The binder covered a surface of a toxin SymE-like domain-containing protein from Enterobacterales, made up of a short helix, the acidic loop leading into it and neighbouring strands. The binder itself was a 94-residue minibinder.

Target sequence: MSIQAAFYQGELPALTLTGRELAQAGFTANTLFRISLYRNGLILTRLDEDTDIAALLAELDGHDREGADWIRENGELYLAGDWLTRSGLPGQSLNIELLPGKIIIIRAEVGTMLA

Starting binder sequence: SMSEMEKLTEELAPIALEKAKEELKKRGIRFELIDTVIARKGDVILFAYIIRDLDTGNELVAMNIYQRGKLIFVPSNNPEKSRHHFEIALNYVQ

The target's helix presented I53, A54, L57, A58, L60 and D61, with H63 in the loop beyond it. The acidic loop included E49, D50, T51 and D52, and the strands contributed N30, L32, A68 and W70. The binder met this surface with its third and fourth strands, adjoining loops and its second helix.

All structures and binding effects described here were predicted by computation, and none was measured in the laboratory. Each mutant was compared with the parent sequence, meaning the best design at that point. Mutations always refer to binder positions.

In essence, I88H pushed predicted binding sharply downward. I88, on the binder's second helix, had rested against the target's L57, A68 and W70, and with histidine there the complex could not be modelled reliably. A polar imidazole was probably a poor substitute for a branched hydrocarbon among these nonpolar groups.

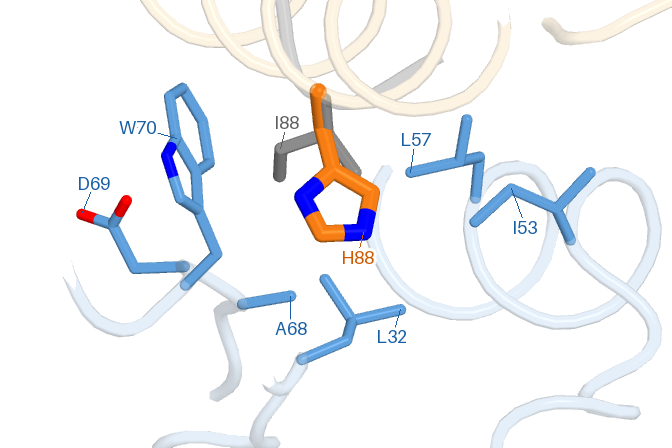
I88H laid onto the parent's pose near the target's L57, A68 and W70, with the old side chain gray, the new one orange and target residues blue. Throughout, dashed lines are the polar contacts of just the one model drawn; the text goes by what most predictions agree on, which may be fewer bonds.

The predicted result for I65Y was a major setback. I65, on the binder's third strand, had lain against I53 and A54 of the target's helix, whereas the mutant had no dependable binding pose. The long, rigid tyrosine may have needed more room than was available between strand and helix.

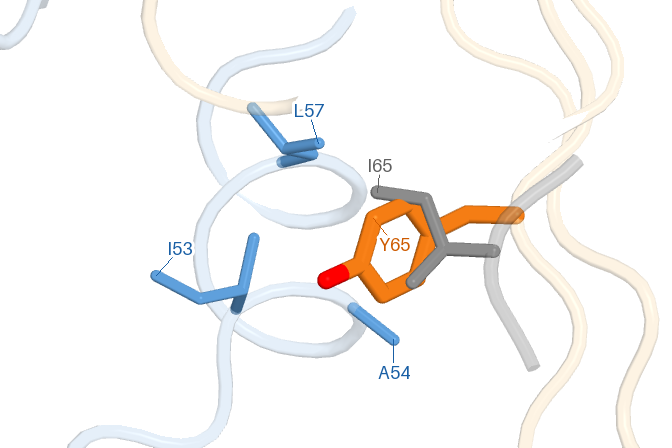
I65Y beside the target's I53, A54 and L57.

The N77D mutant would be expected to bind more weakly than the parent sequence. Both asparagine and aspartate at this binder loop position only grazed the target's D61. Repulsion between neighbouring carboxylates was a possibility, but the contacts gave no clear explanation.

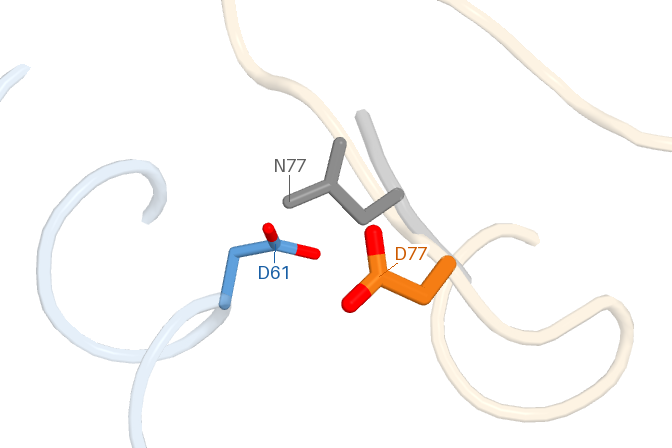
N77D near the target's D61.

It appeared that Y92E left predicted affinity far lower. Y92, near the end of the binder's second helix, had hydrogen-bonded to the backbone of the target's T51 and leaned on I53. No reliable complex emerged with glutamate, whose negative charge was plausibly unwelcome so close to the target's E49 and D50.

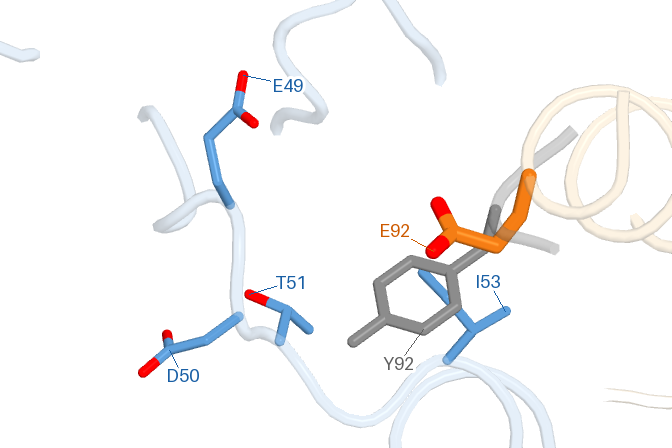
Y92E with the target's E49, D50, T51 and I53.

With A89Q, the binder was predicted to hold the target less strongly. A89, on the second helix, had been just within reach of the target's L57; in the mutant the pose shifted, and glutamine brushed A68 instead. The binder's K41, V44 and I65 gained contacts with the target's W70, I53 and L57, respectively. However, the binder's H84 lost its hydrogen bond to the A68 backbone, H85 left L60, and N91 left W70. The longer side chain seemed to have displaced the helix from its original seat.

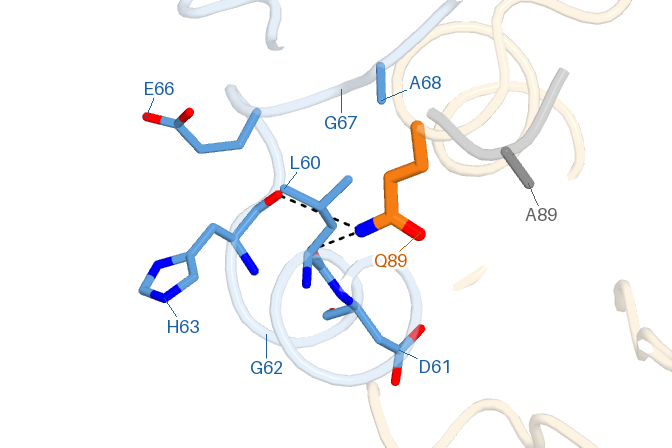
A89Q with the target's L60, D61, H63 and A68, the old binder laid onto the new pose.

Y92N essentially moved predicted binding nowhere. Asparagine kept the contact with the target's I53 but not the tyrosine's hydrogen bond to the T51 backbone, and the binder's Q67 also lost its bond to the I53 backbone. The ring and these bonds were therefore apparently dispensable, which suggested that the trouble with Y92E had been the added charge. The parent sequence kept Y92.

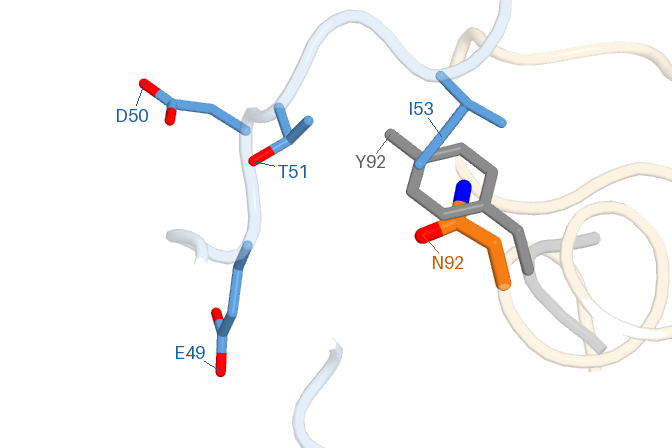
Y92N with the target's E49, D50, T51 and I53.

For A89L, the prediction amounted to a severe setback. Where alanine had lightly touched the target's L57, leucine left the binder without a credible pose. Since both a polar and a nonpolar replacement had fared worse, size was the likelier problem, and a small residue here probably let the binder's helix lie close to the target.

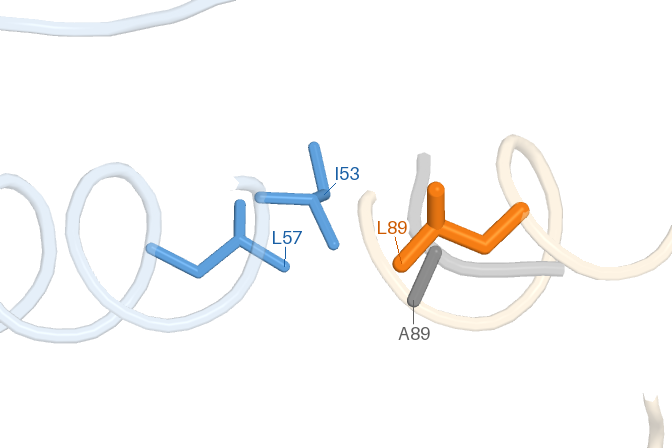
A89L laid onto the parent's pose beside the target's I53 and L57.

One would expect the N77E mutant to bind about as tightly as the parent sequence. Glutamate, like asparagine, made only marginal contact with the target's D61, although the binder's H85 lost its contact with that residue. Negative charge alone thus could not account for the N77D result. The longer side chain may have held its carboxylate farther away. The mutation was not retained.

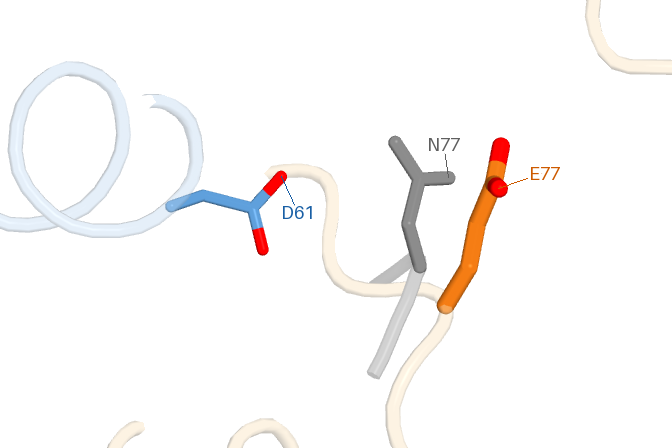
N77E near the target's D61.

I72F appeared to leave computed affinity lower. Isoleucine and phenylalanine at this position on the binder's fourth strand both sat against the target's A54, so the larger ring found no additional partner. The contacts did not explain the decline, though a β-branched residue may have suited the strand better.

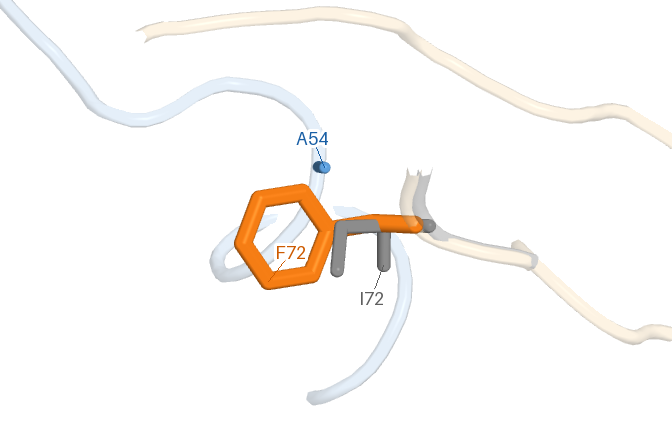
I72F against the target's A54.

Carrying N77I, the binder was predicted to bind about as strongly as before. Isoleucine remained at the fringe of the target's D61, just as asparagine had. This loop position seemed too peripheral for a hydrophobic side chain to bury useful surface, and the parent sequence kept N77.

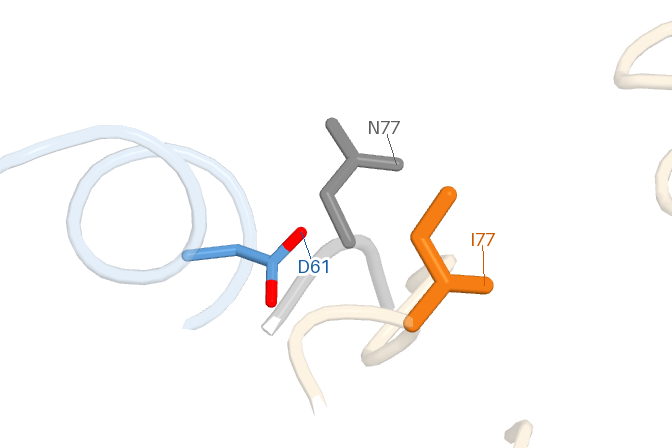
N77I near the target's D61.

In short, K81L drove predicted binding steeply downward. K81, on the binder's second helix, had hydrogen-bonded to the backbone of the target's L60 and H63, and the leucine mutant could not be placed on the target with confidence. The end of a helix exposes backbone carbonyls that favor a positively charged donor such as lysine. Leucine offered neither donor nor charge, which probably explained the loss.

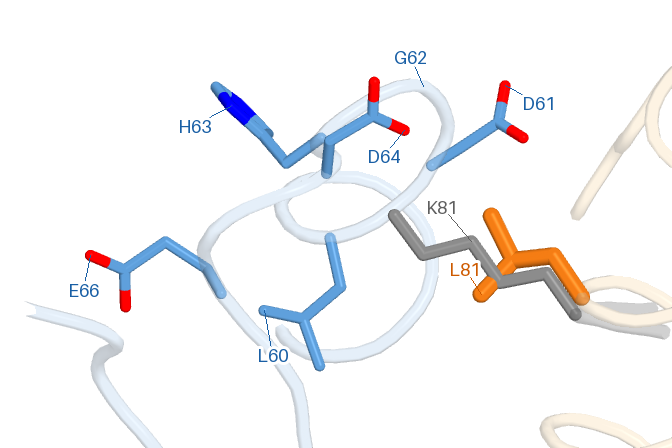
K81L with the target's L60, D61, G62 and H63.

The predicted result for H85F was an improvement. Phenylalanine, on the binder's second helix, lay against the same target residues as histidine had, L57, L60 and D61, and the binder's K81 gained a hydrogen bond to the D61 backbone. A fully nonpolar ring presumably matched the leucines better than imidazole while keeping a similar flat shape. This mutant became the parent sequence.

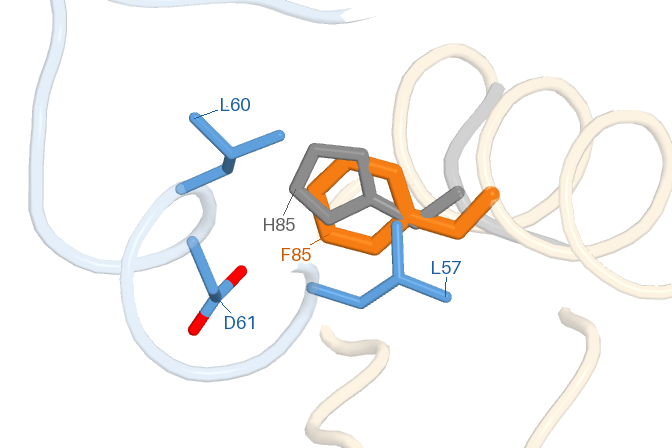
H85F against the target's L57, L60 and D61.

The F85L mutant would be expected to bind more weakly than this new parent. Leucine still touched the target's L60 and D61 but no longer reached L57. Elsewhere, the binder's V74, P75 and I88 lost contact with A54, A58 and W70, respectively, while its K81 gained contact with D61 and its Y92 with L32. Hydrophobicity alone was apparently insufficient, and the reach of the ring seemed to matter as well.

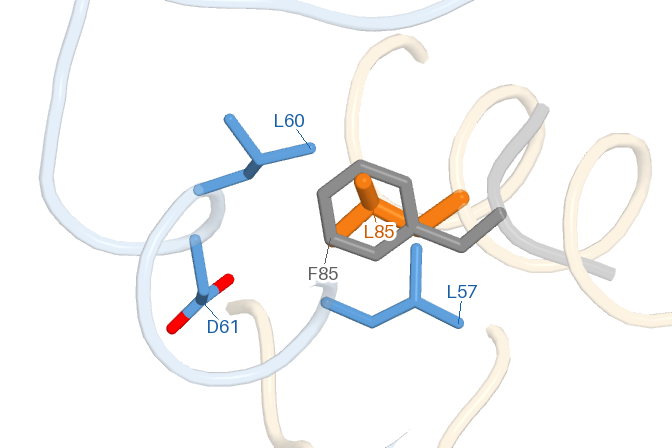
F85L with the target's L57, L60 and D61.

F85Y, it seemed, left predicted affinity lower. Tyrosine preserved the contacts with the target's L57, L60 and D61 and added hydrogen bonds to the backbone of L60 and D61. However, the binder's K81 lost its own bond to the D61 backbone, and its Q67 lost contact with D52. The hydroxyl may have competed with the lysine, or cost more to bury than its bonds repaid. Of the residues tried here, only phenylalanine was both aromatic and wholly nonpolar, and it was kept.

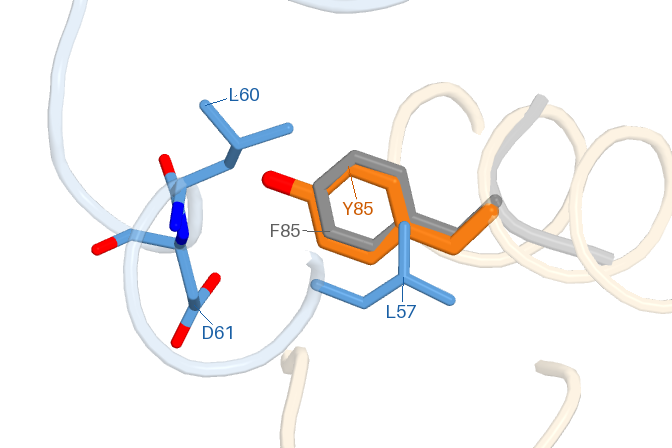
F85Y with the target's L57, L60 and D61.

When I65Y was introduced into the parent sequence containing F85, the binder was predicted to bind far less strongly. Isoleucine's contacts with the target's I53 and A54 again gave way to a complex that could not be reliably modelled. The same result in both backgrounds supported the idea that this strand position had little room for tyrosine.

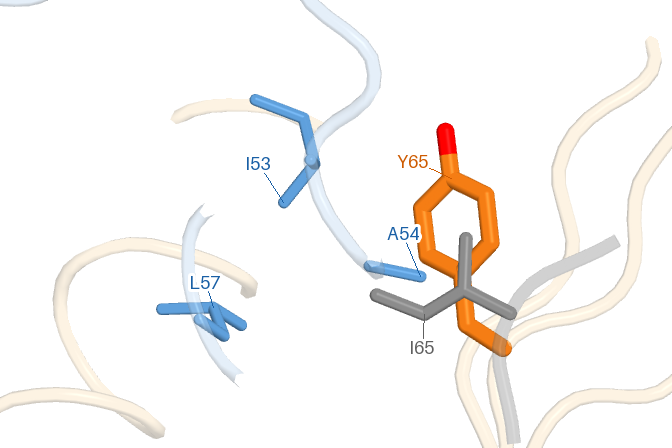
I65Y in the F85 background, beside the target's I53, A54 and L57.

Put simply, N91I pushed predicted binding upward. N91, near the end of the binder's second helix, had touched and hydrogen-bonded to the target's W70. Isoleucine gave up that bond but contacted N30 and L32 as well as W70, and the binder's neighbouring Y92 also came to rest on L32. Covering more of this largely nonpolar patch on the target's strands probably outweighed the lost polar interaction. The mutation joined H85F in the parent sequence.

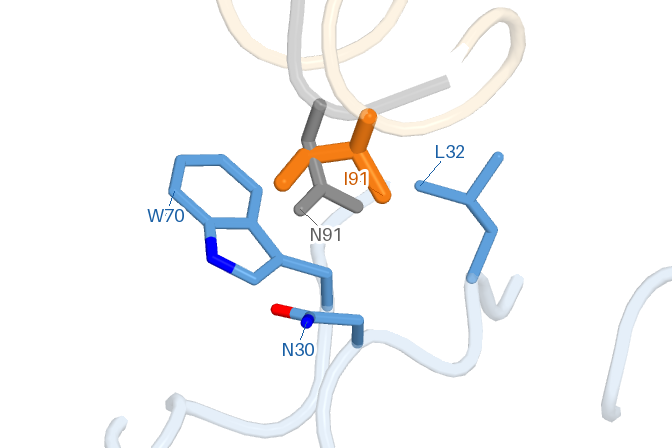
N91I with the target's N30, L32 and W70.

For I91L, the prediction amounted to a neutral change. Leucine met the same target residues as isoleucine, N30, L32 and W70. The site seemed to call for an aliphatic side chain of about this size, with little regard for where it branched. I91 stayed in the parent sequence.

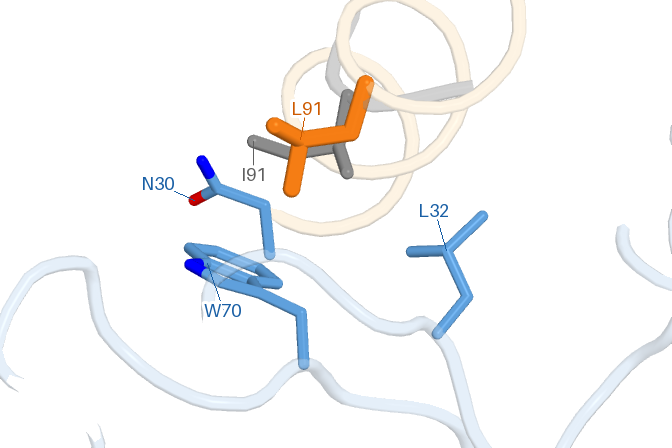
I91L with the target's N30, L32 and W70.

One would expect the P75G mutant to bind far more weakly than the parent sequence. P75, in the loop after the binder's fourth strand, had sat against the target's A58 and D61, and no trustworthy pose was obtained with glycine. The mutation removed the ring that made those contacts and also freed the backbone, so lost packing and a looser loop could both have contributed.

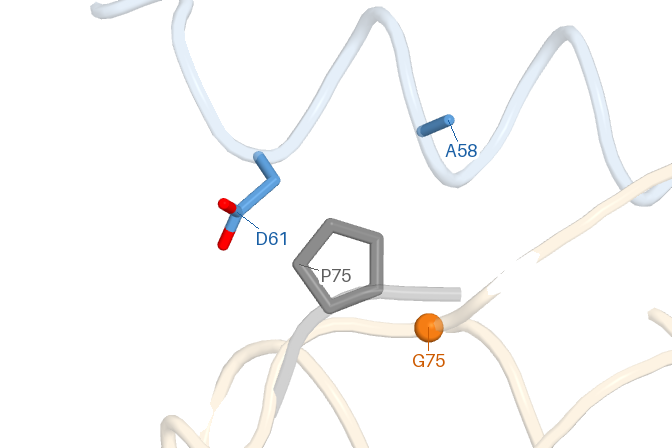
P75G laid onto the parent's pose beside the target's A58 and D61.

R68K appeared to leave predicted affinity where it was. R68, in a binder loop, had hydrogen-bonded to the backbone of the target's D50 and lain against D52, with which it formed a salt bridge. Lysine only skimmed these residues. Either those interactions contributed little at the edge of the interface, or a positive charge near the acidic loop was enough. R68 was retained.

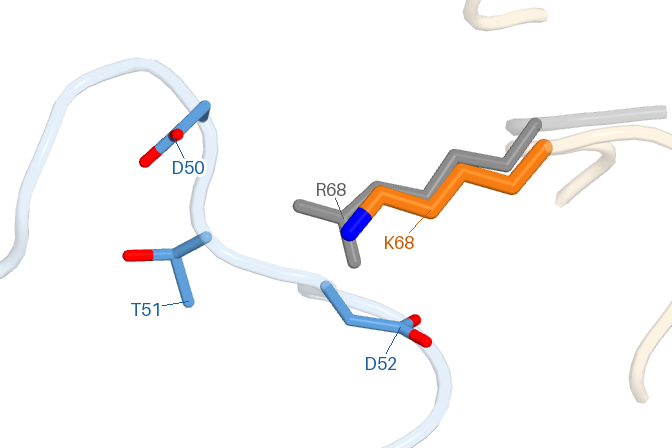
R68K near the target's D50, T51 and D52.

The best design overall carried H85F and N91I. It was predicted to bind far better than the starting design, and its interface was modelled with confidence.

Final binder sequence: SMSEMEKLTEELAPIALEKAKEELKKRGIRFELIDTVIARKGDVILFAYIIRDLDTGNELVAMNIYQRGKLIFVPSNNPEKSRHFFEIALIYVQ

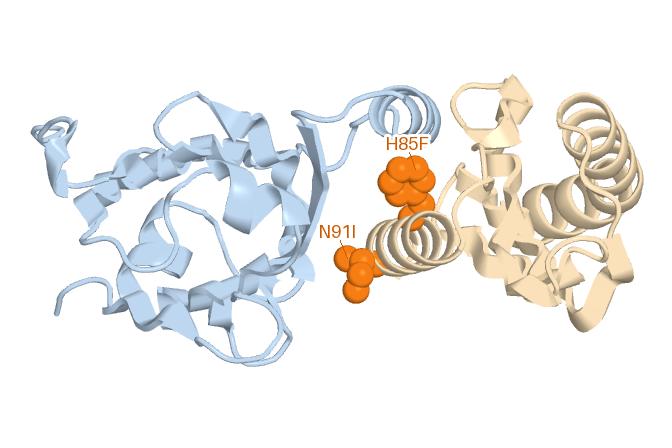
The whole final complex, with the target pale blue, the binder pale orange and the side chains changed by H85F and N91I as orange spheres.

Taken together, the predictions favored a binder whose second helix laid nonpolar side chains across the target's helix and strands. This meant phenylalanine at binder position 85 against L57 and L60, isoleucine at 88 among L32, L57, A68 and W70, and isoleucine or leucine at 91 over N30, L32 and W70, with a small alanine at 89. Alongside, the binder's I65, I72 and V74 provided compact, branched side chains around the target's A54, and P75 covered A58 and D61. The polar residue with the clearest support was the binder's K81, which donated to the target's backbone at the end of its helix. The rim was more forgiving, accepting lysine at binder position 68, glutamate or isoleucine at 77 and asparagine at 92, though without predicted gain.

The predictions disfavored aromatic replacements at binder positions 65 and 72, larger residues at 89, histidine at 88, and leucine or tyrosine in place of F85. They also argued against removing the proline at 75 or the lysine at 81, and against aspartate at 77 or glutamate at 92 beside the target's acidic residues. On this surface, well-fitted nonpolar contact appeared to count for more than additional hydrogen bonds.